Interviewer: The target is a putative bacterial pterin-4-alpha-carbinolamine dehydratase: MSAPDNHVLDQDELRAALERLDGWTLEGDRLRKRFELADFRAAIAFMVRVAFDAERLGHHPNWSNVYKTVDVEIWSHDLGGVSALCVELAQAMDDAAASSR

The starting binder is a nanobody, numbered sequentially along its chain: EVQLVESGGGVVQPGGSLRLSCAASGFDFSRYFMSWVRQAPGKGPEWVSYITAYMDIKRYADSVKGRFTISRDNSKNTLYLQMNSLRPEDTALYYCAKPGEGDGEGVLDLSSQGTLVTVSS

Predicted structure:
Amino acid sequence: MSAPDNHVLDQDELRAALERLDGWTLEGDRLRKRFELADFRAAIAFMVRVAFDAERLGHHPNWSNVYKTVDVEIWSHDLGGVSALCVELAQAMDDAAASSR
Amino acid sequence: EVQLVESGGGVVQPGGSLRLSCAASGFDFSRYFMSWVRQAPGKGPEWVSYITAYMDIKRYADSVKGRFTISRDNSKNTLYLQMNSLRPEDTALYYCAKPGEGDGEGVLDLSSQGTLVTVSS
Repeated sequence: MSAPDNHVLDQDELRAALERLDGWTLEGDRLRKRFELADFRAAIAFMVRVAFDAERLGHHPNWSNVYKTVDVEIWSHDLGGVSALCVELAQAMDDAAASSR
Repeated sequence: EVQLVESGGGVVQPGGSLRLSCAASGFDFSRYFMSWVRQAPGKGPEWVSYITAYMDIKRYADSVKGRFTISRDNSKNTLYLQMNSLRPEDTALYYCAKPGEGDGEGVLDLSSQGTLVTVSS
């Protein structure tokens, strides 16, 4: 049994989510954030921690790492926008970054 | 081991209310979105509602919008479904579900026993 369609968030839901999230922006139909970790090892540890969250949610970021920087973009390909799972993953990433020192 | 135990079902008249509970153990409840699913006699499973783990986003099937409210208490590892204005077509076995992990986005594990709700005069 699959969960029903993960909907694209409406404007009020997106606004509320962005207010709760830390430093994410909505650019087109996608959430974006640049994470600056303490060093390369912290950046890798952050990405590994997020990998567990992404698998648990069944939703994965489009991201890249250069040294201590991780650039992130999240959207739903199937829905063509930002869904509940997108903002759930964004919050999990904020939590993971807060734990990495 | 993962355990989901539902309670709160029973027999009510149309227009009545029930509150279902789902006690979770064996996994980190606070990290998973949770769902209610129901199965009416002779029918396949029907998704009813979900609530997300972090952002408290709630969704409902059209058939129950405005009548049912999902909630969770992470400190008690418990999921709730408040059902108001019940109708005979709400008669079903109700169970909570957590998503499976891995490649199956949103796939629900329906291994619990459920709690029976019967809406009848």

Where does it sit?

Designer: Across several helices and the target's N-terminal tail. Binder residues 52 to 55 gather around target Glu88, binder Arg31 and Tyr32 lean on target Arg56, and binder Val37 and Trp47 meet the tail. All structures and outcomes here are computed, so experiments might show something different.

Interviewer: How does p.Arg31Lys + p.Asp56Met stack up against the start?

Designer: Roughly level in predicted binding, so neither stays. Binder residue 31 loses its salt bridge to target Asp53 but still rests against target Arg56. Binder residue 56 only grazes the target either way.

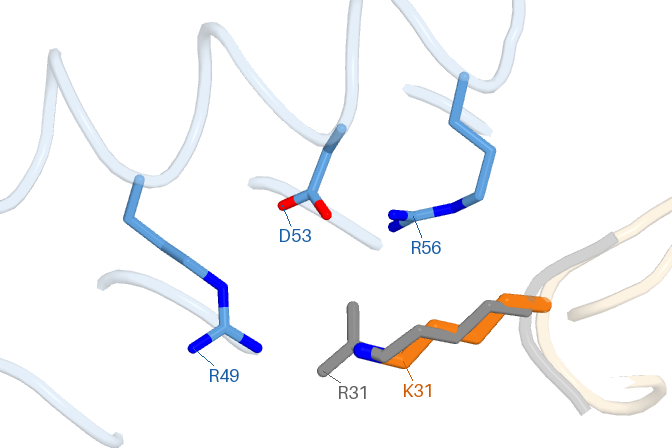
The p.Arg31Lys substitution, old side chain gray and new orange, with target Arg49, Asp53 and Arg56 in blue. In every panel, a dashed line is a polar contact in that particular model; the text counts only contacts that most of the models share.

Interviewer: Give me a call on p.Arg31Glu: keep, cut, or indifferent?

Designer: Indifferent; predicted binding is flat, and arginine stays. Reversing the charge exchanges a salt bridge with target Asp53 for one with target Arg56, plausibly an even trade.

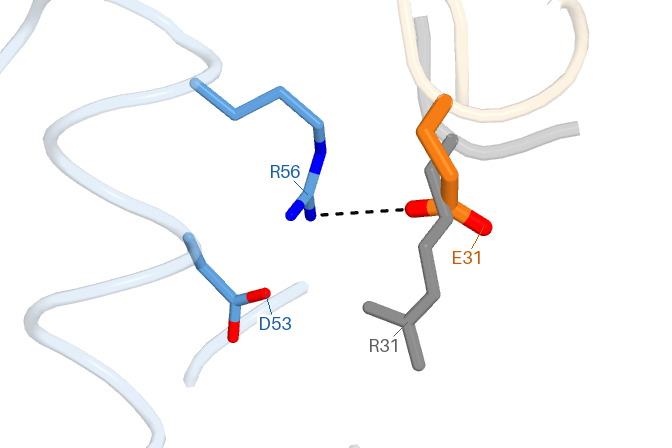
The p.Arg31Glu substitution beside target Asp53 and Arg56.

Interviewer: Is the binder improved by p.Ala53Pro?

Designer: It appears so in the model, making this the best design so far. Alanine's backbone hydrogen bond to target Glu88 gives way to proline packing against target Leu57, and binder Tyr54 gains a hydrogen bond to target Asp53. Proline may also stiffen the loop.

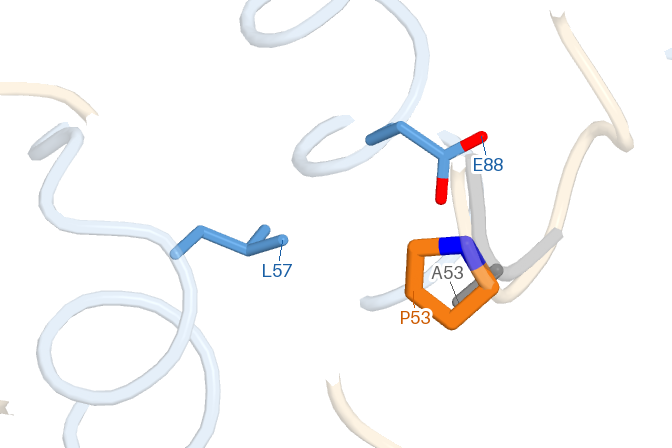
The p.Ala53Pro substitution with target Leu57 and Glu88.

Interviewer: So if I introduce p.Arg31Lys alone, does binding go down?

Designer: No, it is predicted to hold steady, and the change is set aside. Either long side chain can lie against target Arg56.

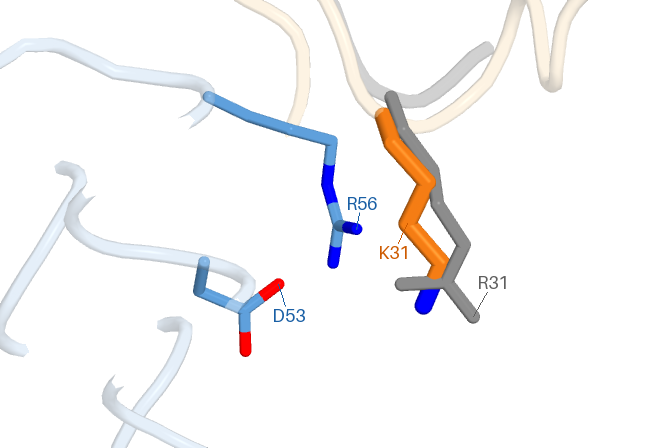
The p.Arg31Lys substitution near target Asp53 and Arg56.

Interviewer: With p.Met55Phe + p.Glu105Leu, does the binder become less sticky?

Designer: No, stickier by prediction, so both carry forward. Phenylalanine fills methionine's pocket, formed by target Ala17, Arg20, Leu21, Val87, Glu88 and Gln91, perhaps more snugly. Leucine gives up a backbone hydrogen bond to target Gly58 but removes a negative charge near target Asp78. Either substitution could be responsible.

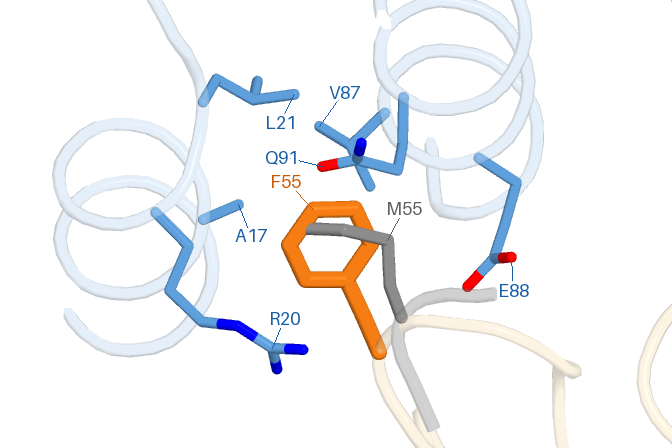
The p.Met55Phe substitution among target Ala17, Arg20, Leu21, Val87, Glu88 and Gln91.

Interviewer: How does p.Phe55Asp compare with the best design so far?

Designer: Far behind in predicted binding, so it is dropped. Aspartate holds none of the ring's pocket contacts. A short, charged side chain probably cannot settle among nonpolar surfaces beside target Glu88.

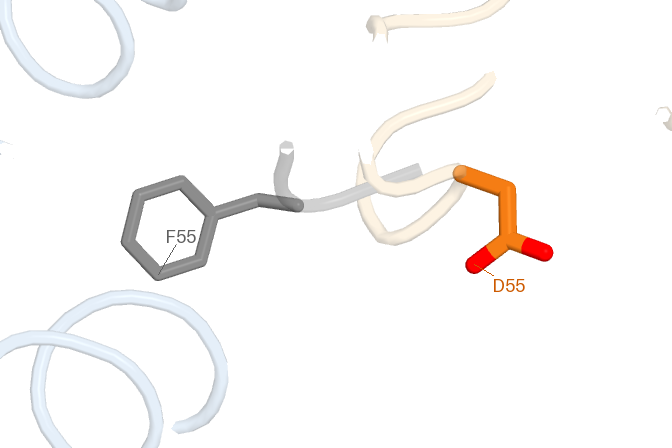
The p.Phe55Asp substitution, with the old binder laid onto the new pose.

Interviewer: Keep, cut, or indifferent on p.Arg31Lys in this background?

Designer: Indifferent; computed binding is flat, so arginine remains. Lysine loses the salt bridge to target Asp53 while retaining the packing and backbone hydrogen bond with target Arg56, suggesting the bridge adds little overall.

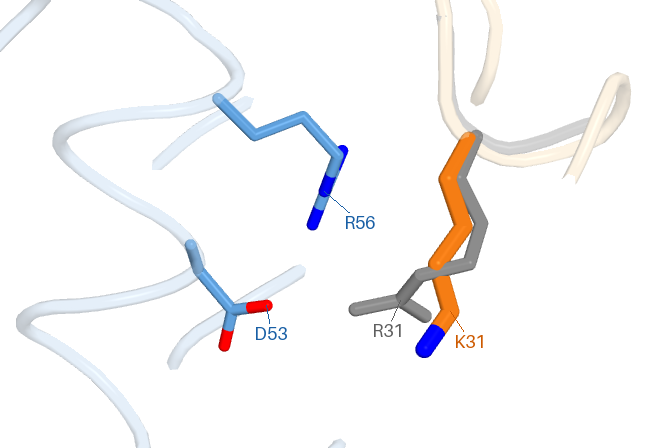
The p.Arg31Lys substitution with target Asp53 and Arg56.

Interviewer: Does p.Arg31Lys + p.Thr52Ser + p.Tyr54Ser + p.Glu101Asp improve the binder?

Designer: The prediction says so, and all four are adopted. Binder Ser54 replaces tyrosine's packing against target Glu88 and Gln91 with a side-chain hydrogen bond to that glutamate, while binder Ser52 loses threonine's bond to it. Binder Lys31 and Asp101 rest against target Arg56, and binder Phe33 now reaches target Ala84. No single substitution can take the credit.

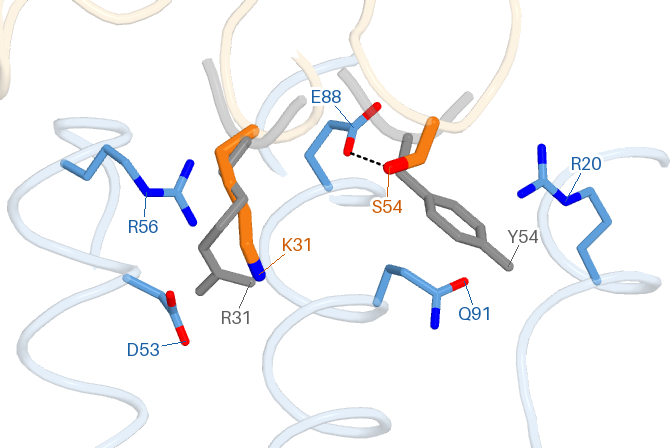
The p.Tyr54Ser + p.Arg31Lys substitutions with target Arg20, Asp53, Arg56, Glu88 and Gln91.

Interviewer: If I introduce p.Ser52Arg + p.Pro53Asp, does binding go down?

Designer: Yes, predicted binding drops sharply, and both are discarded. Serine was brushing target Glu88, with proline packed against it. The variant has no reliable placement, so crowding by arginine or loss of proline's rigidity is only a guess.

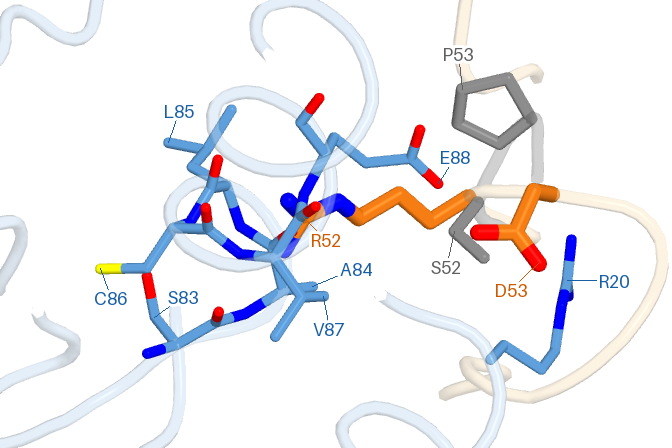
The p.Ser52Arg + p.Pro53Asp variant laid onto the earlier pose, near target Arg20, Ala84, Leu85 and Glu88.

Interviewer: Does p.Ser52Lys + p.Arg59Asn make it less sticky?

Designer: Yes, much less in the model, so neither stays. Binder Arg59 had a hydrogen bond to target His7 and a salt bridge to target Glu13. Neutral asparagine cannot replace that bridge, and lysine may be too long, but the new arrangement is too uncertain to assign blame.

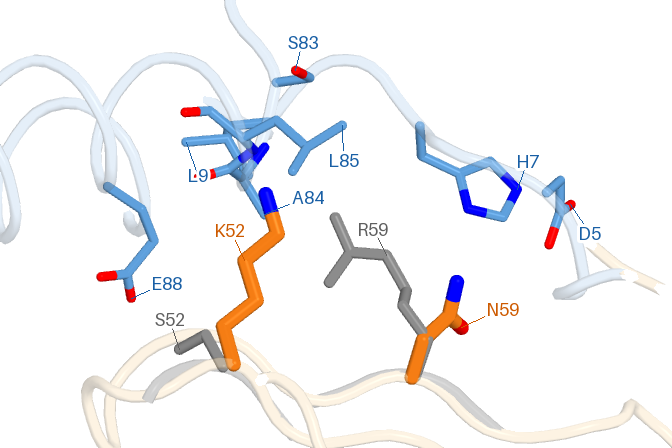
The p.Ser52Lys + p.Arg59Asn variant laid onto the earlier pose, near target Asp5, His7, Ala84 and Glu88.

Interviewer: How does p.Asp56Gly stack up?

Designer: Ahead in predicted binding, becoming the best design so far. Aspartate had no stable contact, and glycine only skims target Glu88. However, binder Ser52 gains a hydrogen bond to that glutamate, and binder Phe33 meets target Leu57. Glycine may ease the turn, or help by removing a charge near the glutamate.

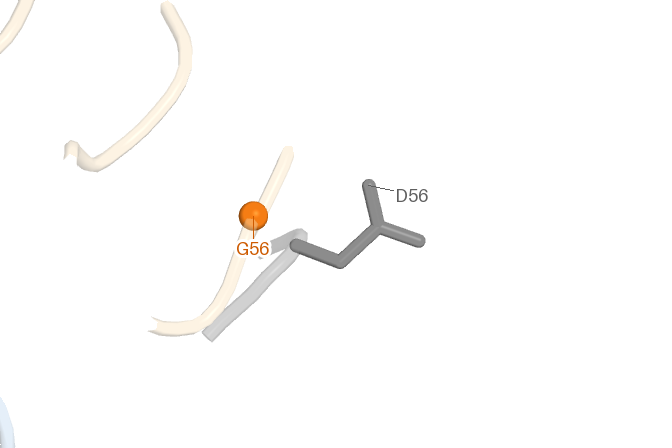
The p.Asp56Gly substitution in close-up.

Interviewer: Your call on p.Phe33Ser + p.Ser54Asn + p.Phe55Gln + p.Asp101Tyr?

Designer: Cut; predicted binding worsens greatly, with no dependable structure for the complex. Binder Phe33 had covered target Leu57, Ala84, Leu85 and Glu88, while binder Phe55 filled its pocket. Replacing both rings with polar groups is a likely cause, though the other substitutions may contribute.

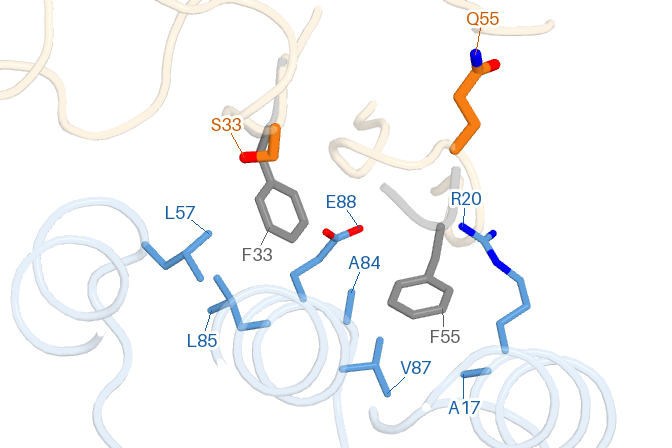
The p.Phe55Gln + p.Phe33Ser substitutions laid onto the earlier pose, near target Ala17, Arg20, Leu57, Leu85 and Val87.

Interviewer: Is the binder improved by p.Asp28Thr?

Designer: It appears not; predicted binding is about the same, and aspartate stays. Neither residue makes lasting contact with the target.

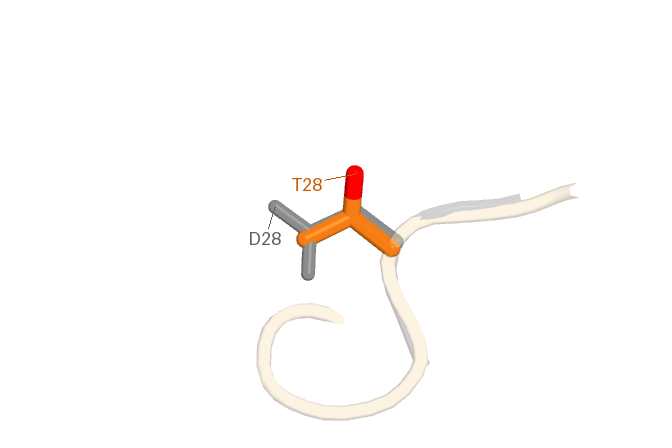
The p.Asp28Thr substitution in close-up.

Interviewer: Does binding go down with p.Tyr32Phe + p.Phe55Arg + p.Asp101Glu + p.Gly104Ala?

Designer: Yes, steeply in the prediction, so none is kept. Binder residues 32, 101 and 104 lay along target residues 55 to 58, the latter two only lightly. I suspect the charged arginine replacing the pocket's phenylalanine, but no trustworthy new contacts show that.

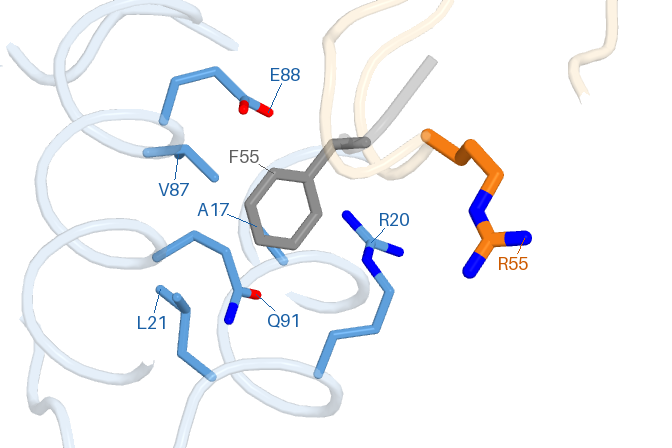
The p.Phe55Arg substitution with target Ala17, Arg20, Leu21, Val87, Glu88 and Gln91.

Interviewer: Is the p.Phe55Lys + p.Ile57Arg variant less sticky?

Designer: Yes, it is expected to be far less sticky, and is dropped. Binder Ile57 had nestled against target Leu9 and Ala84. Putting charges there and in the pocket probably spoils both hydrophobic contacts, though the variant's position is unresolved.

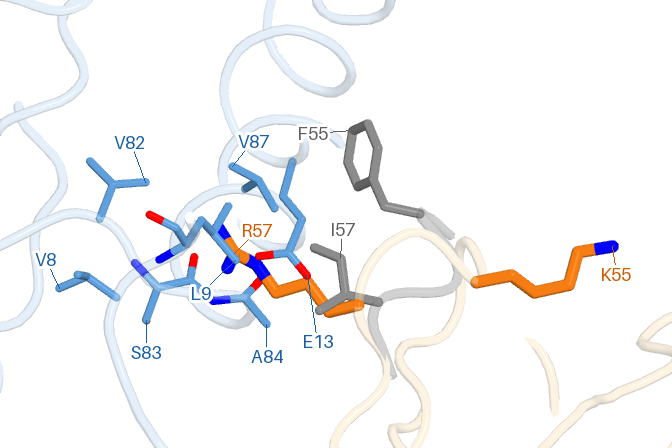
The p.Phe55Lys + p.Ile57Arg variant laid onto the earlier pose, near target Leu9, Glu13, Ala84 and Val87.

Interviewer: Where does p.Pro53Arg + p.Gly102Tyr stand against the best design so far?

Designer: Far behind in computed binding, so both go. Proline sat against target Glu88, and glycine shared a backbone hydrogen bond with target Glu55. Bulky replacements might distort either loop, but there is no convincing complex to inspect.

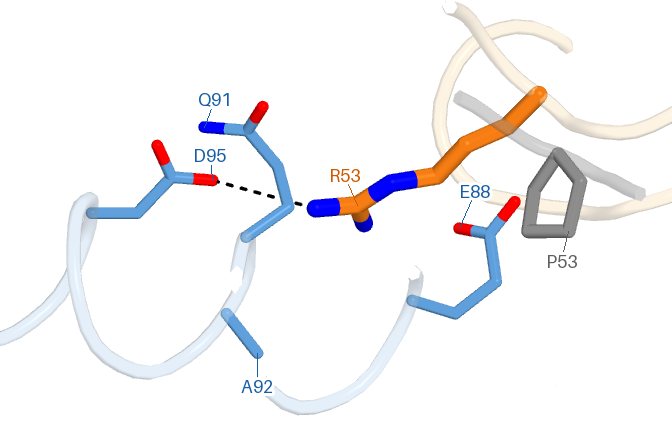
The p.Pro53Arg substitution with target Glu88, Gln91, Ala92 and Asp95.

Interviewer: Keep, cut, or indifferent on p.Ser52Thr + p.Ser54Tyr?

Designer: Cut; predicted binding is much worse with these starting residues restored. Threonine keeps the hydrogen bond to target Glu88, while tyrosine trades serine's side-chain bond for packing against target Glu88, Gln91 and Ala92. Binder Phe33 loses its packing with target Leu57, Ala84 and Glu88, so the larger pair may prop that ring away from the surface.

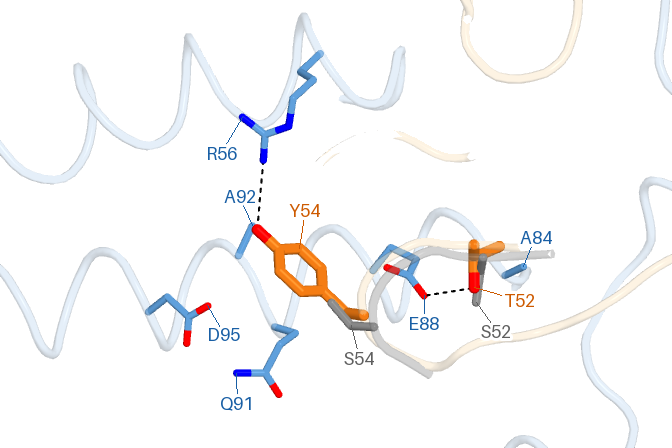
The p.Ser52Thr + p.Ser54Tyr substitutions with target Arg56, Ala84, Glu88, Gln91 and Ala92.

Interviewer: Is the binder improved by p.Gly106Thr + p.Val107Glu?

Designer: It appears so in the prediction, and both stay. Before and after, binder residue 106 just brushes target Met1, and binder residue 107 has no consistent partner. Binder Leu105 now settles against target Leu85, but the contacts otherwise leave the gain unexplained.

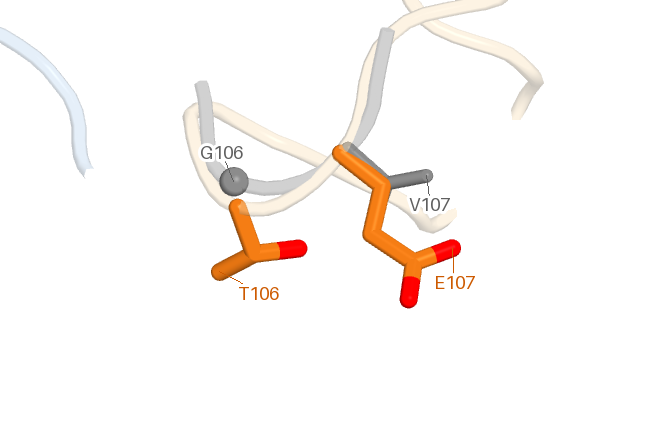
The p.Gly106Thr + p.Val107Glu substitutions in close-up.

Interviewer: Which design is best overall?

Designer: That one, predicted to bind far better than the start, with a confidently modelled interface. It carries p.Arg31Lys + p.Thr52Ser + p.Ala53Pro + p.Tyr54Ser + p.Met55Phe + p.Asp56Gly + p.Glu101Asp + p.Glu105Leu + p.Gly106Thr + p.Val107Glu.

Its sequence is: EVQLVESGGGVVQPGGSLRLSCAASGFDFSKYFMSWVRQAPGKGPEWVSYISPSFGIKRYADSVKGRFTISRDNSKNTLYLQMNSLRPEDTALYYCAKPGDGDGLTELDLSSQGTLVTVSS

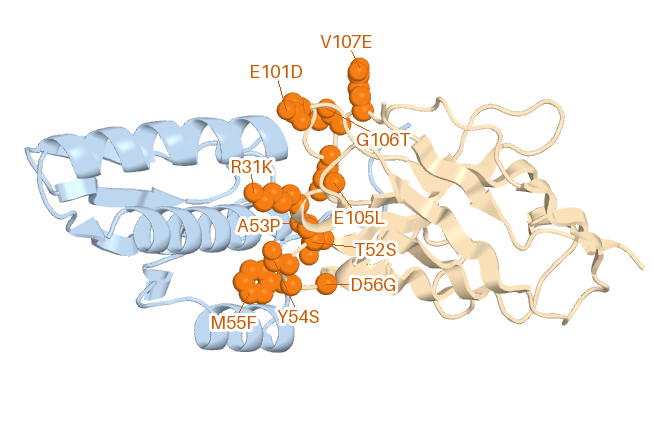
The final complex, target pale blue and binder pale orange, with side chains that differ from the start as orange spheres.

Interviewer: What does this target want from a binder?

Designer: The predictions favor hydrophobic anchors around a compact loop. Binder Phe55 fills the pocket by target Ala17, Leu21 and Val87, binder Phe33 covers target Leu57, Ala84 and Leu85, and binder Ile57 and Leu105 add nonpolar contacts. Around target Glu88, they favor small hydrogen-bonding serines at binder positions 52 and 54, with proline at 53 and glycine at 56. Binder Trp47 and Tyr50 hold the target's tail, and binder Arg59 pairs with target Glu13.

Binder positions 28 and 31 look tolerant. The predictions argue against charged or polar residues at binder position 55, and against bulk or charge at 52 to 54, although most of that evidence comes from combined substitutions.